# Side-chain changes in a minibinder against a Psychroserpens peroxiredoxin

The target is a peroxiredoxin family protein from Psychroserpens.

Target sequence: MKKHHAILTLILCFTLHLSFGQNEANKTYTKEEMAEFQANYKAKKKKEKAARKGLEGTTLTELSFEDIDGNKHTYESLKGKVVVMNFWFIHCKPCVAEIPDLNKLKAEFKNKDVAFFAVALDSKASLDKFLEKTTFDFTIIPNGRVLARDLKIPHYPYNVILDKKGKLQYVSDVLSFNIMNRLKRKINGVLKR

Starting binder: MTEREFMEWVIEEIDKKAGEELKEEGGTLSEILDLDNPKDRRFLRAYVKYVLDPDAEFESLFN

The predicted pose of the binder on its target:
Amino acid sequence: MKKHHAILTLILCFTLHLSFGQNEANKTYTKEEMAEFQANYKAKKKKEKAARKGLEGTTLTELSFEDIDGNKHTYESLKGKVVVMNFWFIHCKPCVAEIPDLNKLKAEFKNKDVAFFAVALDSKASLDKFLEKTTFDFTIIPNGRVLARDLKIPHYPYNVILDKKGKLQYVSDVLSFNIMNRLKRKINGVLKR
Amino acid sequence: MTEREFMEWVIEEIDKKAGEELKEEGGTLSEILDLDNPKDRRFLRAYVKYVLDPDAEFESLFN
């Protein structure tokens, strides 16, 4: 009797979970889910702001990473340039869909002291294969998960900018739906300083 | 409410909390999002799942 109740409970929970997932196109949302969204959004924004507080505006003097071609980039080698770091991964469909627009953005700054890096979470091997079929004009940084965690990157795609002195600035992280115009404004603003 | 109505509410809720910052950066979500665009819907759906699950990693919601 107890084993049958446990099995029935698991089957019921599993069935409800599958039915809920299978009906996602016809999903309705409750007032409880709205309240949960509000509370969780506030908590996430507070946590993100707190995590970034010690980093934003600081100079990243320990910055060092290696690109897909084996070239090292350091705080010293990047000083004097505005640095754009786009954080992405191969299976991030919104990231991949934006690559043509990122290429156009870089081309607009071709005669400016701006270095453009695409920091991928993926391995070099996976990126080499991906780049056979996809043109990405940014300098590609493989194995970027540690750098993303150190910079408190909360979701993808995401962008940060270093000014000419290596000071870290976060681009607004609210969904990034107008990201090319926002990046362009931020780059131009930092170039003037 | 339907998923469409919920997404509209999420956009308004984010704009309420972050709208002044978003206006400085090119427009609020209600001004720039098109829920008839599948790219915009897919991204917002993933973000909603990310917000509702405090332990979710954002990239895993796209796989």

All structures and outcomes here are computed predictions about the interface, not measurements.

## The helices and the target's F37–Y41 face

The starting binder is the reference for the first variant, which combines I32M, V51Y and L52W. Loop residue I32 rests on target F177. In helix 2, V51 contacts target F37, N40 and Y41, and L52 contacts E36 and F37; both backbones hydrogen-bond to N40. Predicted affinity falls sharply, and no reliable binding mode emerges. Two bulky aromatics may crowd the target helix, though I32M could also contribute.

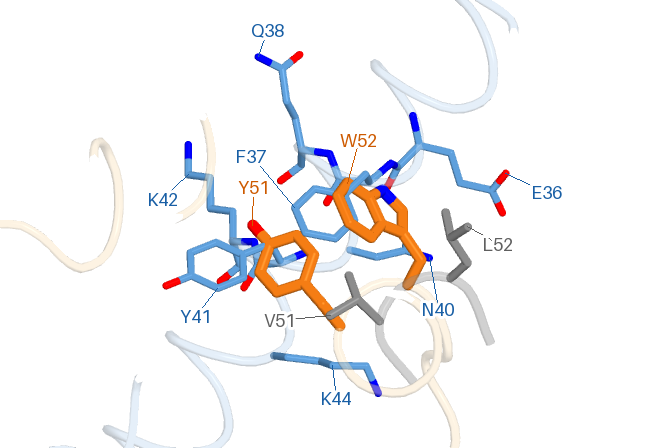
V51Y and L52W overlaid on the reference pose near target F37, N40 and Y41, with old side chains gray, new ones orange and target residues blue. In every panel, a dashed line is a polar contact in that particular model; the text goes by what most predictions agree on, which may be fewer bonds.

K17F replaces a helix 1 lysine lying against target Y41. Predicted affinity holds about level, so the reference stays. The ring keeps Y41 and adds target K42, while binder E13 stops packing against target Q38, perhaps an even trade.

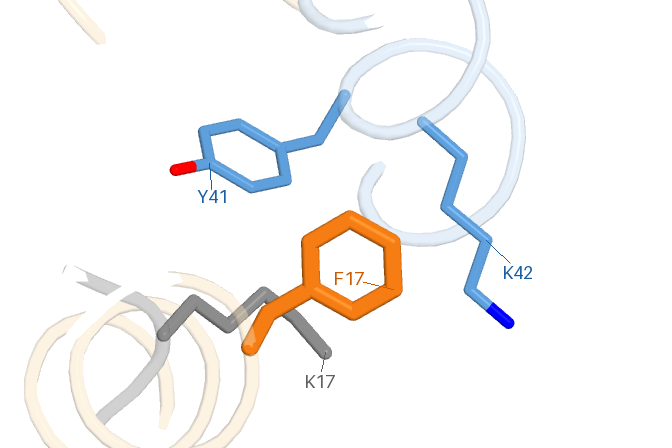
K17F beside target Y41 and K42.

Next come E3G, L44F and Y47R. E3 touches target Y29 and shares a backbone hydrogen bond with K27, L44 has no lasting partner, and Y47 meets target Y41 and L175. Predicted affinity falls, and the variant is dropped. In a shifted pose, G3 keeps the hydrogen bond but loses Y29, and R47 exchanges Y41 for target F177. Lost packing against both tyrosines may outweigh the contacts gained elsewhere.

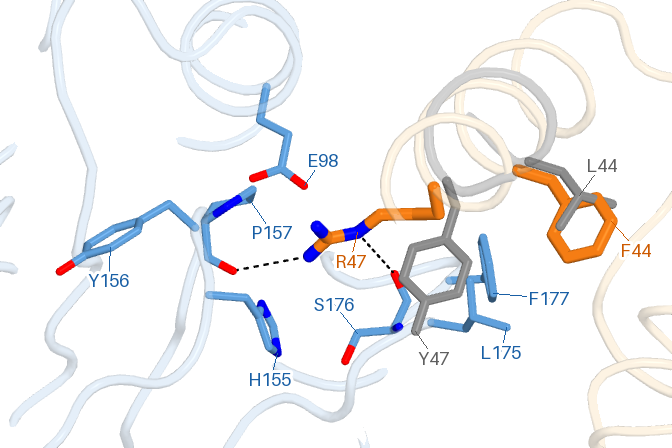
Y47R and L44F near target L175 and F177, with the reference overlaid on the new pose.

E21N and D40M alter helical residues without steady target partners, while P54Y replaces a loop proline that grazes target N40 and K44. The combination brings a large fall in predicted affinity and leaves the binder's placement uncertain. The contacts explain little, though losing proline may loosen the loop.

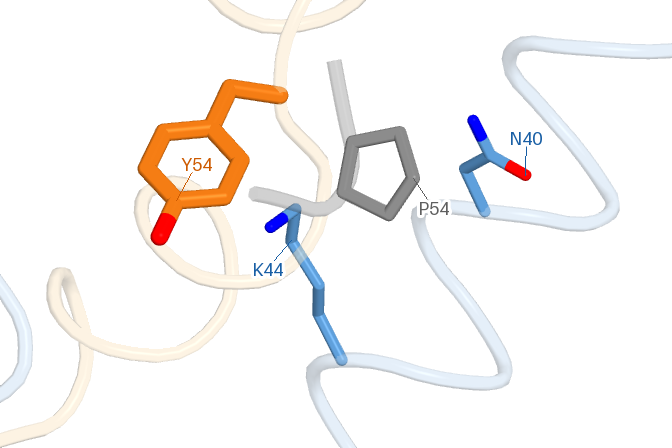
P54Y overlaid on the reference pose by target N40 and K44.

Another variant joins F6P, L33F and L52Y. F6 nestles among target Y29, M34 and F37, L33 touches target F177, and L52 meets target E36 and F37. Predicted affinity falls steeply, with no dependable pose. Proline removes an aromatic ring and can disrupt helix 1, making it a plausible but unproven cause.

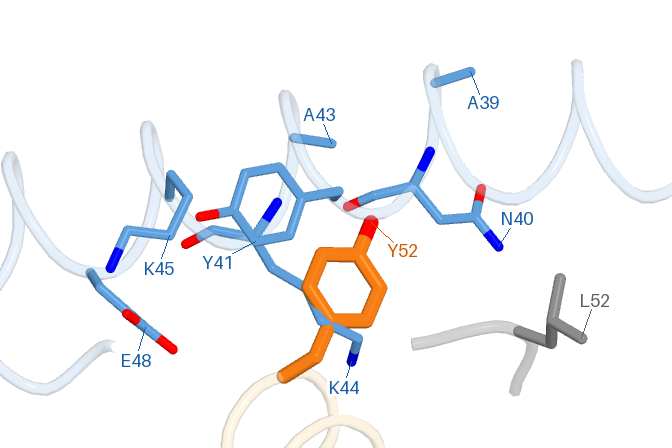
L52Y overlaid on the reference pose near target N40, Y41 and K44.

A18D puts an acid in helix 1, where alanine only brushes target Y41 and V174. There is little change in predicted affinity, and alanine stays. The pose moves, and aspartate packs against Y41 and hydrogen-bonds to it, possibly just repaying the cost of stripping water from its charge.

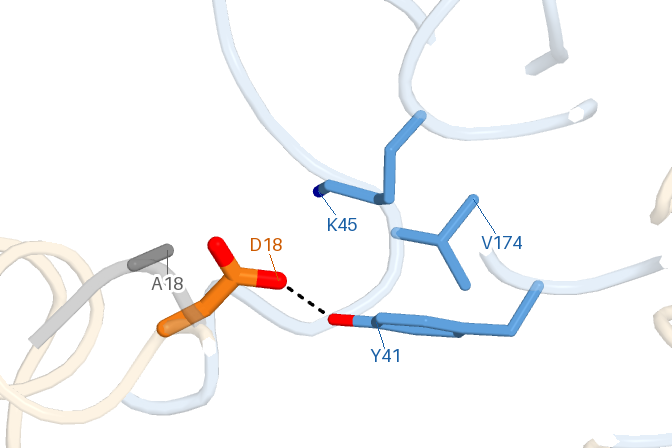
A18D among target Y41, K45 and V174.

## The loops and the interface rim

K49D, P54K and D55N change helix 2 and the following loop, where of the three only P54 skims the target, at N40 and K44. Predicted affinity falls far below the reference. With no trustworthy pose to inspect, altered charge and loop shape are only possible explanations.

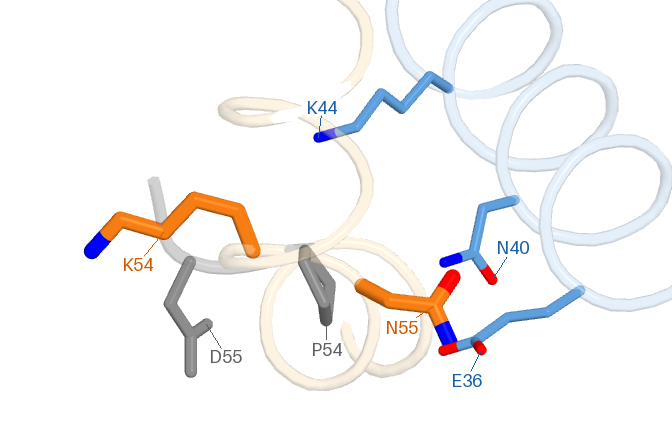
D55N and P54K overlaid on the reference pose near target E36, N40 and K44.

M1D, K17Y and E25H arrive together. M1 forms a backbone hydrogen bond with target Y29 and touches Y29 and M34, while K17 and E25 lean on target Y41 and R182 respectively. Predicted affinity falls heavily, and the binder cannot be placed reliably. Charging a hydrophobic contact and removing an acid beside arginine could both hurt.

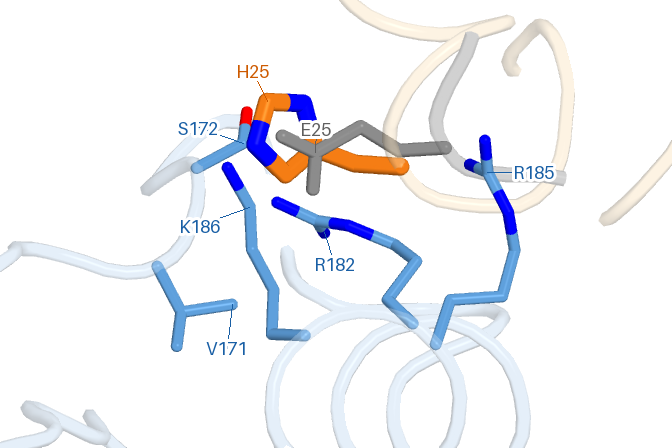
E25H overlaid on the reference pose near target S172, R182 and K186.

F58P removes a ring in the binder's tail that rests on target Y156. Predicted affinity is essentially unchanged, and the substitution is not kept. The binder shifts: proline meets target H155 and V174, and binder E57 gains a salt bridge to target K47. Binder E25 and I32 lose target R182 and F177, so gains and losses may cancel.

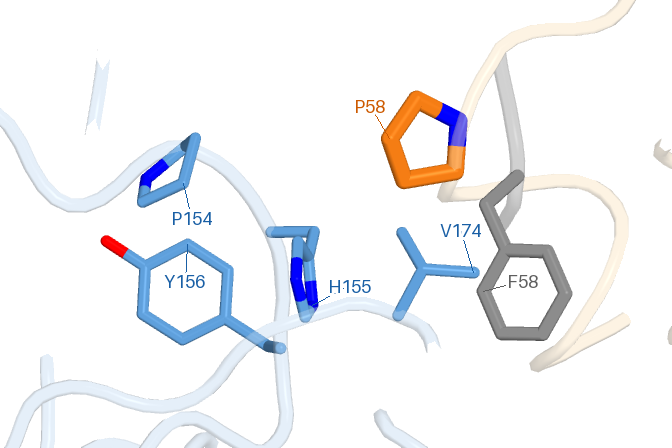
F58P with target H155, Y156 and V174.

In the variant with G26E, V48W and E59Q, the old glycine and valine lightly touch target R185 and F37 respectively, and the glutamate contacts target Y156. The result is a sharp fall in predicted affinity, without a convincing complex. The loop may need glycine's flexibility, or tryptophan may be too large beside F37.

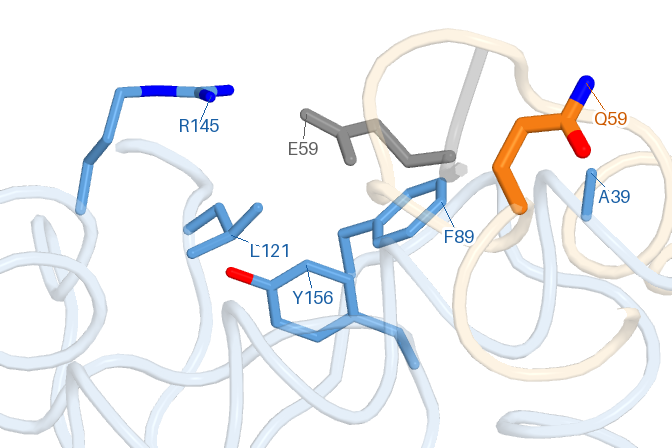
E59Q overlaid on the reference pose with target F89, R145 and Y156.

K39R keeps the charge of a helix 2 residue that has no regular target contact. Predicted affinity hardly moves, leaving the reference in place. Arginine just reaches target F177, probably too lightly to matter, and a pose shift takes binder E25 from target R182 to Y170.

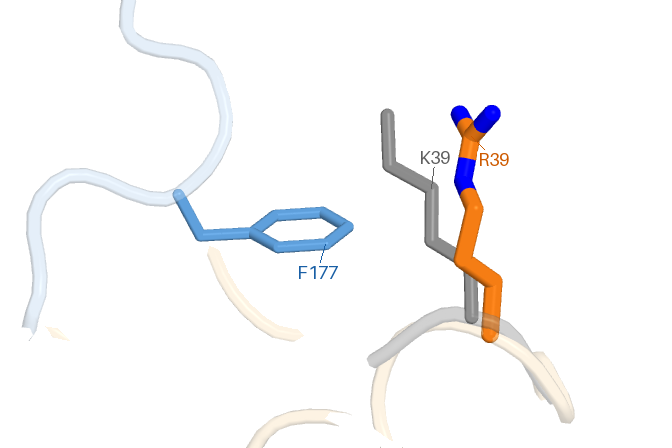
K39R near target F177, with the reference overlaid on the new pose.

E24L, L44E and D53L swap acids and leucines. E24 and D53 make glancing contact with target R185 and K44 respectively, and L44 has no steady partner. Predicted affinity falls a long way, and the pose becomes uncertain. Such faint contacts offer no clear explanation, although a charge at position 44 might disturb the binder's own packing.

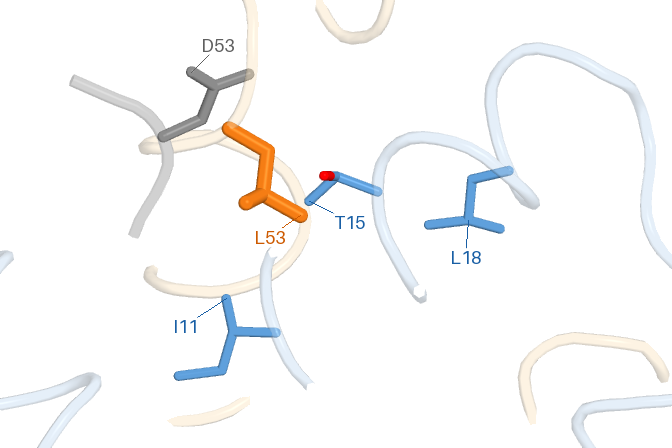
D53L shown with target I11, T15 and L18.

N63Q lengthens the binder's C-terminal residue, which has no persistent contact. Predicted affinity stays about the same, and the starting design remains the reference. Glutamine finds no partner either, which probably explains the indifference.

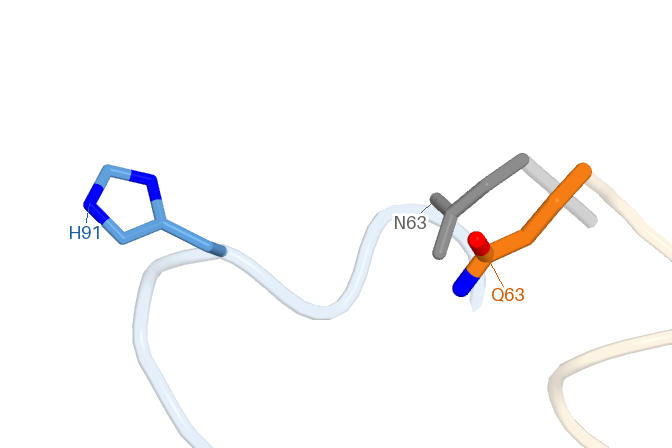
N63Q shown with target H91.

## Helix 1 and the C-terminal tail

W9F, V10A and K17F all lie in helix 1. W9 contacts target M34, F37 and Q38, V10 contacts F37, and K17 contacts Y41. Predicted affinity rises, and this variant becomes the reference. All three positions keep their partners, and F17 adds target K42. As the pose shifts, binder F6 reaches target E33, binder E13 reaches F37, and binder E25 hydrogen-bonds to the backbone of target S172, although binder L52 loses its bond to N40. Since K17F alone is neutral, the smaller residues at 9 and 10 may help the helix settle, perhaps in concert with F17.

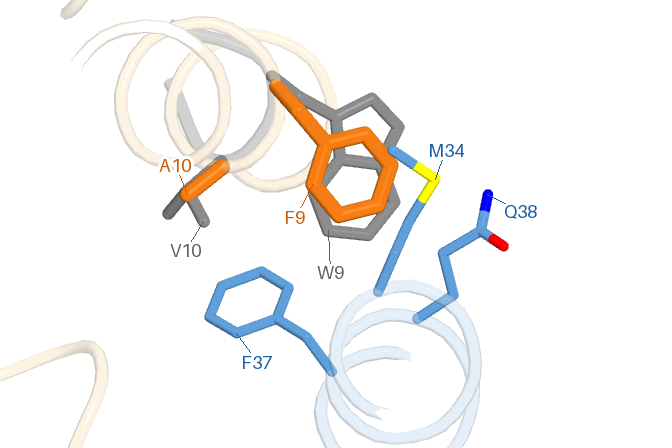
W9F and V10A against target M34, F37 and Q38, with the earlier binder overlaid on the new pose.

On that background come the tail substitutions D55T, A56L and E59S. Of the old residues, only E59 has a steady partner, now target P94. Predicted affinity rises, and all three carry forward. S59 keeps P94, while T55 and L56 remain unengaged. Binder Y47 gains a hydrogen bond to target D173 but leaves L175, binder L52 regains its bond to N40, and binder L29 leaves target F177. The benefit looks indirect, perhaps from a reshaped, less acidic tail, and cannot be assigned to one substitution.

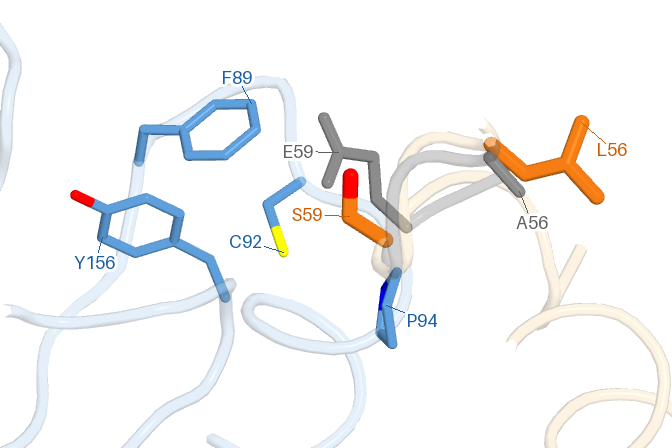
E59S and A56L with target F89, P94 and Y156.

E57P replaces a tail glutamate that only grazes target F89. A rise in predicted affinity makes this the new reference. Proline has no stable target contact, but binder F58 gains target D173, and binder F62 gains target P157 and S176. Its restricted backbone probably helps position those rings.

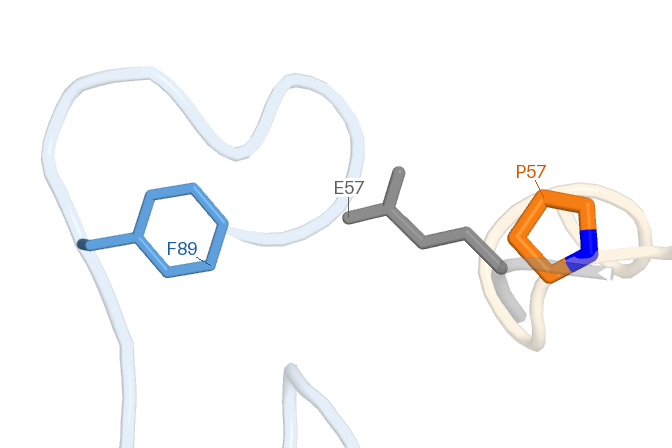
E57P near target F89.

## The interface as a whole

The best design carries W9F, V10A, K17F, D55T, A56L, E57P and E59S. Its interface is confidently modelled, and its predicted affinity is far above that of the start.

Best design: MTEREFMEFAIEEIDKFAGEELKEEGGTLSEILDLDNPKDRRFLRAYVKYVLDPTLPFSSLFN

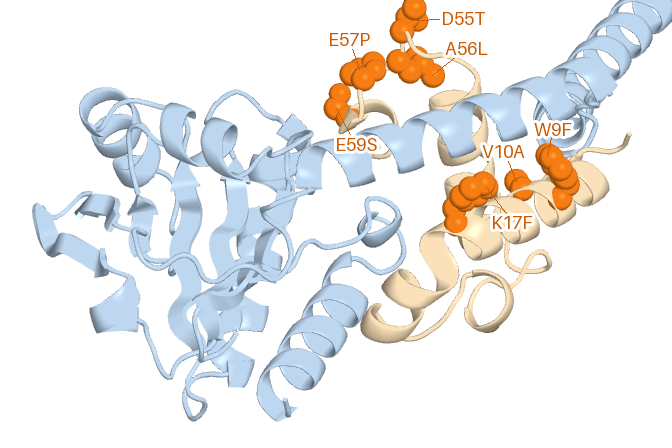
The whole complex, with the target pale blue, the binder pale orange and side chains that differ from the start as orange spheres.

The predictions favor closely fitted hydrophobic cover over target Y29, M34, F37 and Y41. Binder M1, F6, F9, A10, I14 and F17 supply it along with Y47, V48, V51 and L52. Binder I32 and F43 cover target F177, while tail rings F58 and F62 reach target H155 and P157, apparently helped by proline at 57.

The favored model also has hydrogen bonds from binder E13 and Y47 to target Q38 and D173. Binder acids form salt bridges: E21 with target K45 and R52, E24 with target K186 and R193, and E25 with target R182.

The predictions argue against proline at binder position 6, bulky aromatics at 48, 51 and 52, new charges at 1, 44 and 47, and removing the acids at 21, 24 and 25. Each warning comes from combined substitutions, so it is tentative for any single position.